Side-chain swaps in a minibinder for the ribonuclease P protein

A phenylalanine juts from a helix of the target, the ribonuclease P protein component from Pseudomonadota, beside a β-strand edge bordered by lysines and arginines. The starting design is a 93-residue minibinder that lays a helix over this ring and a short strand along that edge. Every structure and outcome here is predicted, and none is measured.

Target: MGDQSPDVDQADHHFRDAYRLRKTDEYSSVFAFKRAIKGRYLIVHFRPNGGDTARLGVVVAKKLARRAVERNRIKRVVREGFRLQRGTLPALDMIVRLHRPLKDATRTSVHEDLSGLLRRLPG

Starting design: GDEEAARRARNALRFLLRKIREARARGDEEAARKLTNLFIINKVMDEDYVDDDFDEDAEEEAEDGMDIYENFEYNYDFDGDEDFMRVYRDVLQ

Computed backbone of the complex, before any changes:
């Protein structure tokens, strides 16, 4: 009696792709909606998507984080904060971007900035 | 400095507007749509350098097209598809 195993694992992988904005159409659609909220380090642009789950795009200006490892860290912090709250987020397409250098910021500061912004999203 | 960065940002947007007009004039609606997407993205990403009074209808010529490649491909790190980036090369030629 085997393993019913892990449609969940495949579903988790597909859900990650389903939760991402990946194409220029998707990014430009959110930006063209012209709604955004600003935190200390991050800006969240957003648009209702007519579906049933939130989706995330991330962009980092290289002038604000010149090393790739730094930019990948920022992307990971944003993706993890989104993942942890996704189940409670409204059905919006959103783009999170850095608008300020993180030179004196801690990981906790960026996480808190994102969490505050996500709570301010219209729902 | 900031003045030079602002000039580059405006030049990139004017170059994209020219490419959009060219695509529409030849009836290439797919290219026009892709270029319009890129224009919107660049305008938002460079908002510190391109103020609200940027005249999209102005007839000012772009100085050259290299600012688009440097502004988009080398200046911004998108968490998107790799095909996402290749689209811009095809429509900027």
């Amino acid at each position: 009696m085997g393993d019913q195993s892990p449609d969940v694992d495949q579903a988790d992988h597909h859900f990650r792709d389903a939760y991402r904005l990946r194409k220029t159409d998707e990014y430009s659609s959110v930006f063209a909606f012209k709604r955004a909220i600003k935190g200390r380090y991050l800006i969240v642009h957003f648009r209702p998507n007519g579906g049933d789950t939130a989706r995330l795009g991330v962009v980092v200006a290289k002038k604000l984080a010149r090393r790739a490892v730094e930019r990948n860290r920022i992307k990971r912090v944003v993706r993890e904060g989104f993942r942890l709250q996704r189940g409670t987020l409204p059905a919006l397409d959103m783009i999170v971007r850095l608008h300020r250098p993180l030179k004196d910021a801690t990981r906790t500061s960026v996480h808190e900035d994102l969490s505050g912004l996500l709570r301010r999203l219209p729902g | 400095g900031d003045e030079e960065a602002a000039r580059r940002a405006r030049n990139a947007l004017r170059f994209l507007l020219r490419k959009i007009r060219e695509a529409r004039a030849r009836g290439d609606e797919e290219a026009a749509r892709k270029l319009t997407n890129l224009f919107i993205i660049n305008k938002v990403m460079d908002e510190d350098y391109v103020d609200d009074d940027f005249d999209e209808d102005a007839e000012e010529e772009a100085e050259d097209g290299m600012d688009i490649y440097e502004n988009f491909e080398y200046n911004y790190d998108f968490d998107g598809d790799e095909d996402f980036m290749r689209v811009y090369r095809d429509v900027l030629q």

Each variant is made from, and compared with, the working design, meaning the best one so far. All swaps are in the binder.

The predicted effect of G80P on binding is a reduction. G80 sits in the loop after the binder's strand and only grazes target R20 and R22. The variant cannot be placed reliably, but proline may forbid a backbone turn that glycine allows.

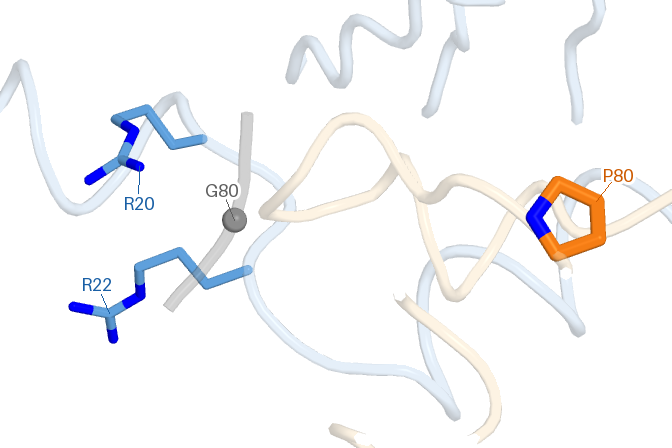
G80P, overlaid on the earlier pose near target R20 and R22, with the old side chain gray, the new one orange and target residues blue. Here and below, any dashes link polar atoms that lie close in one sampled model; the text follows the consensus of the predictions, so the two can differ.

For predicted binding, M45D is strongly detrimental. M45, on binder helix 2, rests against target V59 and R97. The new pose is uncertain. Even with an arginine nearby, a short charged group probably pays heavily for losing its water beside a valine.

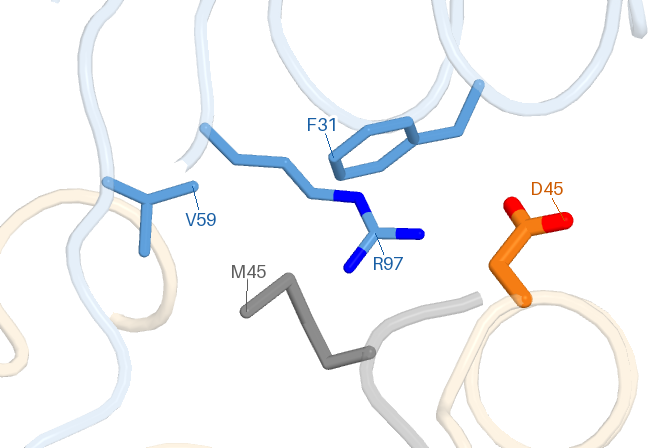
M45D, overlaid on the earlier pose, with target F31, V59 and R97.

The N37Y+D81E variant is predicted to bind less favorably than the working design. N37, on helix 2, lies against target T24 and S28 and hydrogen-bonds to D25 and S28, while D81 on helix 4 just brushes target R22. Tyrosine may be too bulky here, but no dependable pose emerges and the swaps cannot be separated.

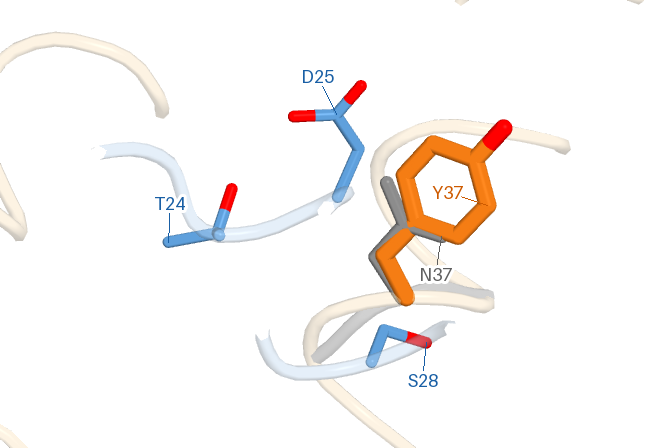
N37Y beside target T24, D25 and S28.

Once Y88S is made, the modelled interaction is about as strong as before. Y88, on helix 4, leans on target T24, whereas serine makes no lasting contact. The ring appears dispensable, but with no gain the working design keeps it.

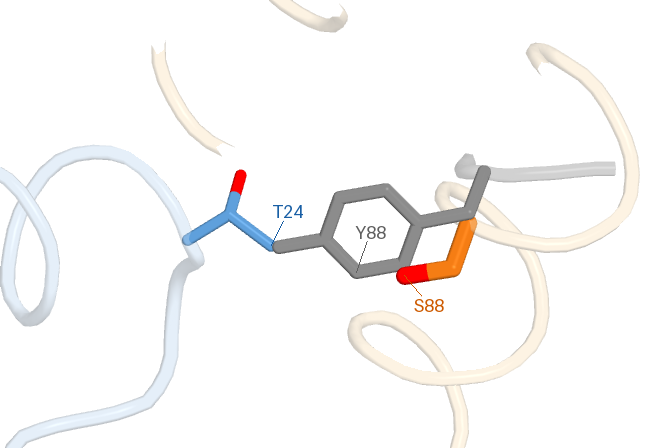
Y88S beside target T24.

The computed effect of N37P+M45F is a large reduction in binding, and the pose is unresolved. Proline removes the amide that bonds to target D25 and S28 and may kink helix 2. Phenylalanine puts a rigid ring where methionine fits against target V59 and R97. Either could be responsible.

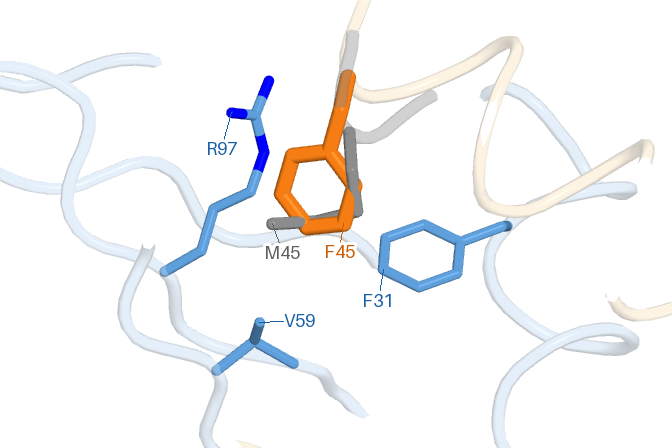
M45F with target F31, V59 and R97.

For predicted binding, Y76P is highly detrimental. Y76 lies in the binder's strand against target A61, between N75 and D77, whose backbones pair with target K62 and V60. The variant has no trustworthy pose, but proline plausibly distorts this pairing as well as removing the ring.

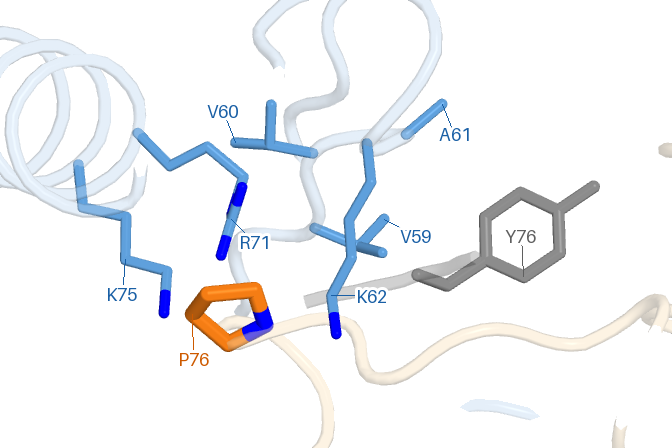
Y76P, overlaid on the earlier pose, with target V59, V60, A61, K62, R71 and K75.

The Y76I variant is predicted to bind less favorably than the working design, though the loss is smaller than with proline. Its contacts are also uncertain. Since isoleucine suits strands well, the result suggests that tyrosine's broad face over target A61 matters in addition to backbone shape.

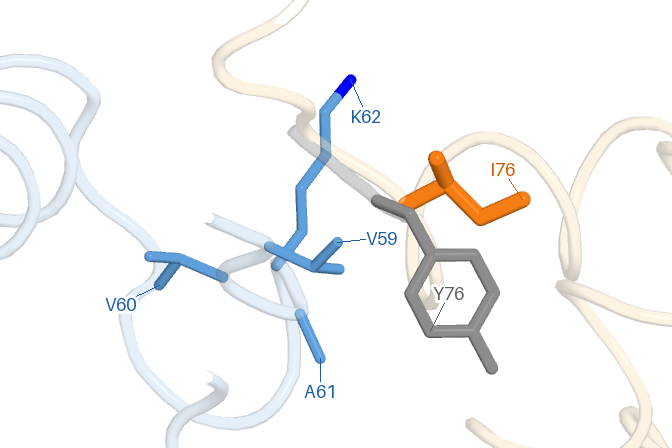
Y76I with target V59, V60, A61 and K62.

Once D77E+D79S is made, the predicted interaction is undermined. Binder D77 forms salt bridges with target R71 and K75. D79, in the following loop, bridges to target R20 and R79 and pairs its backbone with V58. One swap lengthens an acid and the other removes one, but the variant has no reliable pose and neither can be blamed alone.

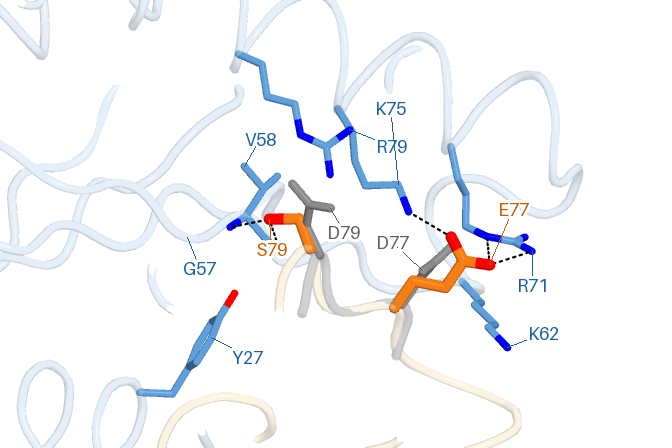
D77E+D79S with target Y27, G57, V58, K62, R71, K75 and R79.

The modelled effect of F84K is weaker binding. F84, on helix 4, nestles against target K23, T24 and Y27. Where lysine settles is unclear, but it likely gives up aromatic packing while bringing positive charge to an already basic surface.

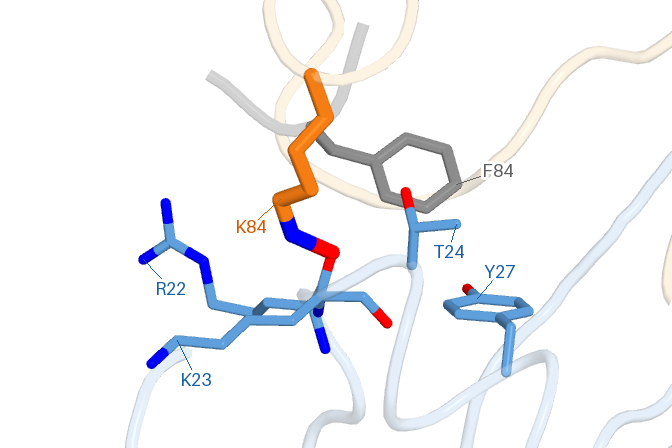
F84K with target R22, K23, T24 and Y27.

For predicted binding, N37Q is roughly neutral and is not kept. Glutamine still touches target D25 and S28, but loses asparagine's hydrogen bonds and its contact with T24. Those bonds seem replaceable when a similar polar side chain fills the space.

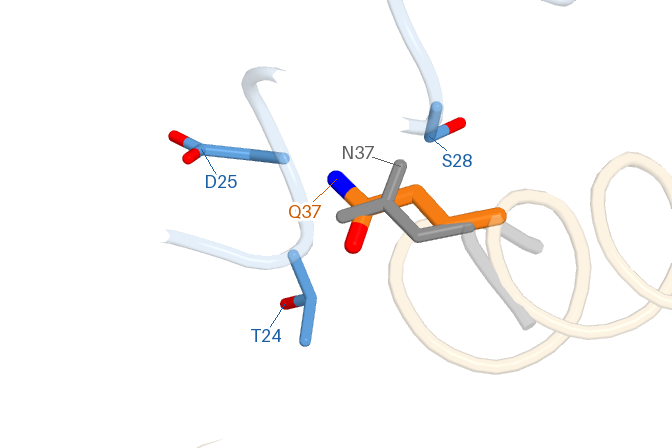
N37Q beside target T24, D25 and S28.

In the modelled complex, F78T is expected to bind far less favorably. F78, in the binder's strand, covers target Y27 and V59. The variant's placement is uncertain, but threonine is probably too small and polar to cover this hydrophobic patch.

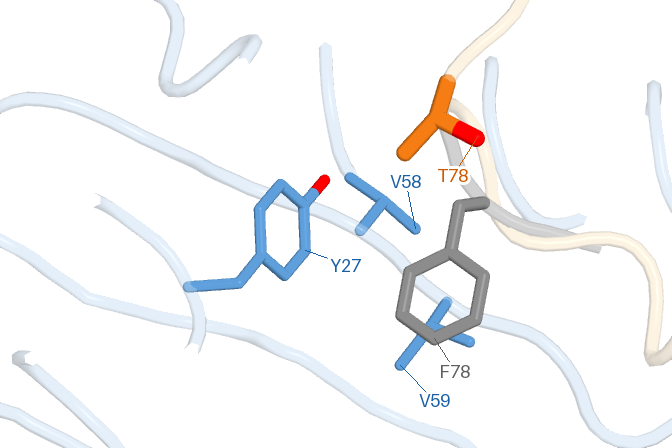
F78T, overlaid on the earlier pose, with target Y27, V58 and V59.

Once E73S+V87T is made, the predicted interaction is strengthened, and this becomes the working design. Position 73, on helix 3, keeps its backbone hydrogen bond to target K62. On helix 4, V87 has no persistent contact and T87 only skims target T24. These small changes do not explain the gain, and neither swap can be credited alone.

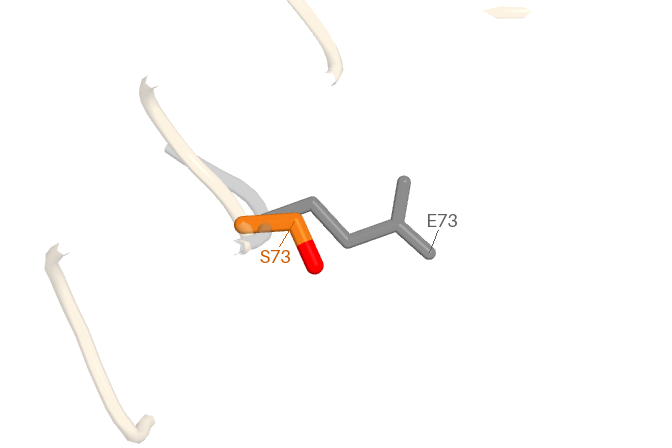
E73S, with no target residue near enough to be drawn.

The predicted effect of R33L is a reduction in binding. R33, on helix 2, forms a salt bridge with target D25, while leucine makes no stable contact. The bridge from binder D79 to target R20 also disappears. A positive charge appears useful opposite this acidic spot on a largely basic site.

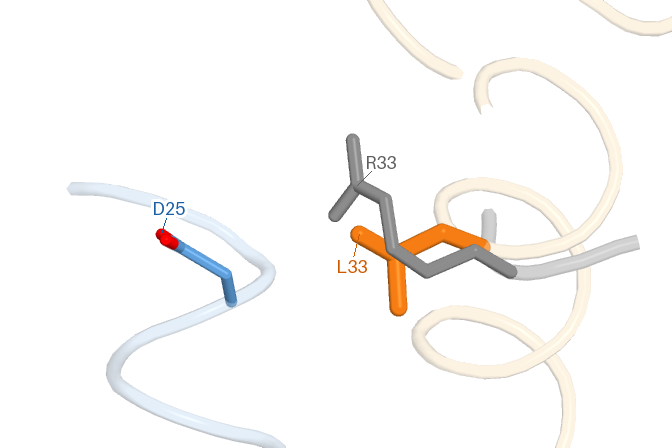
R33L beside target D25.

For computed binding, D79S on its own is detrimental. Aspartate bridges to target R20 and R79 and makes backbone hydrogen bonds involving Y27 and V58. Serine loses these and merely grazes target K75, suggesting that the charge helps hold the loop in place. This swap could account for the earlier D77E+D79S loss, leaving the effect of D77E unknown.

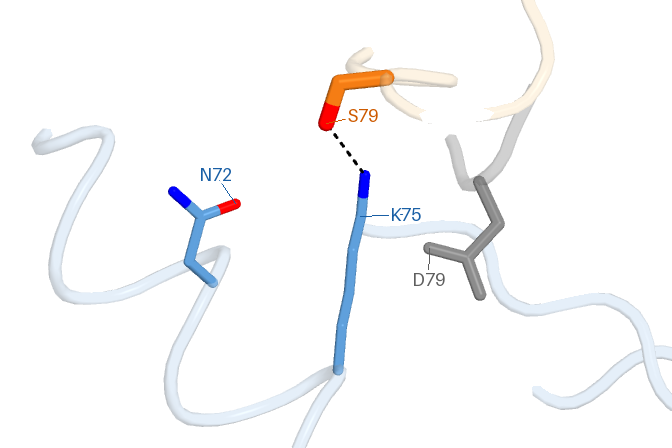
D79S, with the old binder overlaid on the new pose, near target N72 and K75.

The M45L variant is predicted to bind more favorably and is carried forward. Leucine keeps the contact with target V59 and trades R97 for F31, the exposed phenylalanine. Elsewhere, binder D48 gains a salt bridge to target K63, and D79 loses its bridge to R20. A compact aliphatic group seems to suit the space between F31 and V59, consistent with the poor showing of aspartate.

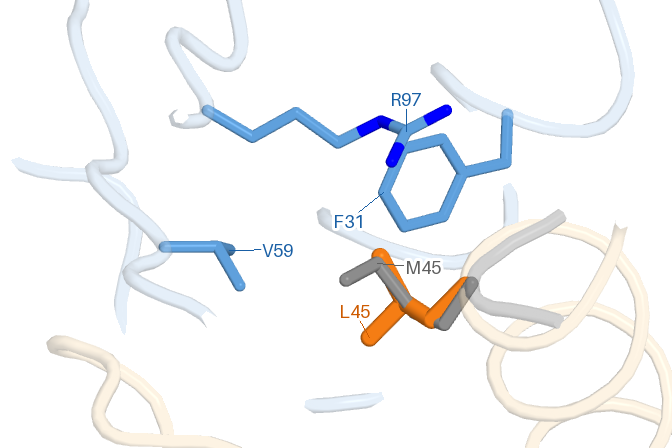
M45L with target F31, V59 and R97.

Once Y74E is made, the predicted interaction is greatly strengthened, and the swap joins the working design. Both residues at this helix 3 position make only slight contact with target K62, so the direct contact does not explain the gain. Elsewhere, binder L38 meets target T24, D77 meets K62, and F78 gains a backbone hydrogen bond to K75, while D83 lets go of K23 and T24. Added negative charge near the basic surface may help the binder settle differently.

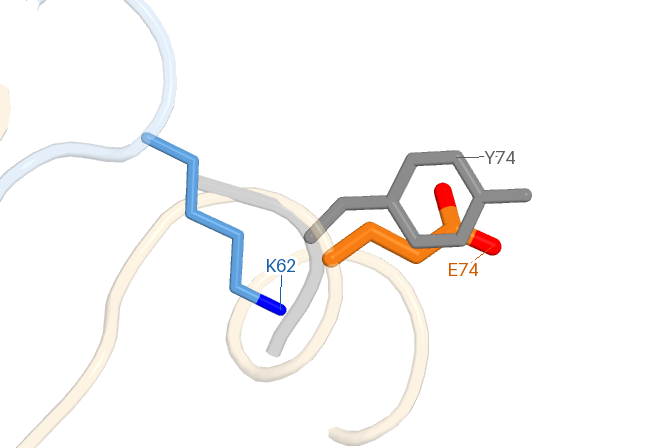
Y74E beside target K62.

The modelled effect of V44F+L45F is a large reduction in binding. F44 keeps valine's contact with target F31 and reaches H45 and R97, while F45 touches F31 and V59 as leucine does. Binder D81 gains a salt bridge to target R22. However, binder L38 loses target T24, I41 loses Y27, and D48 loses its bridge to K63. The adjacent rings may wedge helix 2 out of position, though their separate effects are unknown.

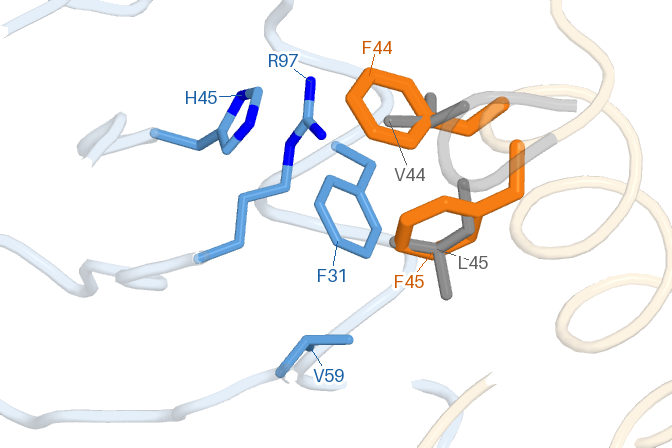
V44F+L45F with target F31, H45, V59 and R97.

The best design overall carries M45L+E73S+Y74E+V87T. It is predicted to bind far better than the start, and its modelled interface is confident.

Final design: GDEEAARRARNALRFLLRKIREARARGDEEAARKLTNLFIINKVLDEDYVDDDFDEDAEEEAEDGMDIYENFSENYDFDGDEDFMRTYRDVLQ

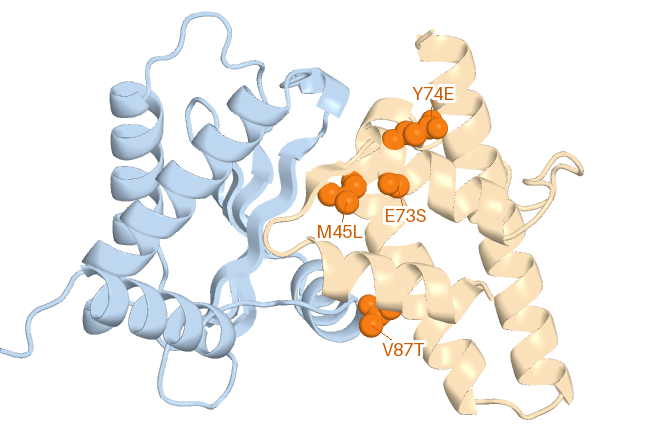
The final complex, with the target pale blue, the binder pale orange and side chains that differ from the start as orange spheres.

Against this target, the predictions favor a hydrophobic center over target Y27, F31, V59 and A61. Binder I40, I41, V44 and L45 surround F31, with leucine the best residue tried at 45. Aromatic rings are preferred at binder positions 76, 78 and 84, and the backbones of N75, D77 and D79 pair with target K62, V60 and V58.

Around that center, the models favor acids facing the target's basic residues: binder E47 to R97, D48 to K63, D77 to R71 and K75, D79 to R79, and D83 to R22. Of these, only D79 is tested alone. Glutamate is strongly preferred to tyrosine at 74, and arginine is preferred to leucine at 33, although its bridge to target D25 is absent from the final model. Position 37 accepts either amide, and 88 tolerates serine. The predictions argue against proline in the strand or the loop after it, aspartate at 45, lysine at 84, threonine at 78, loss of the acid at 79, and paired phenylalanines at 44 and 45.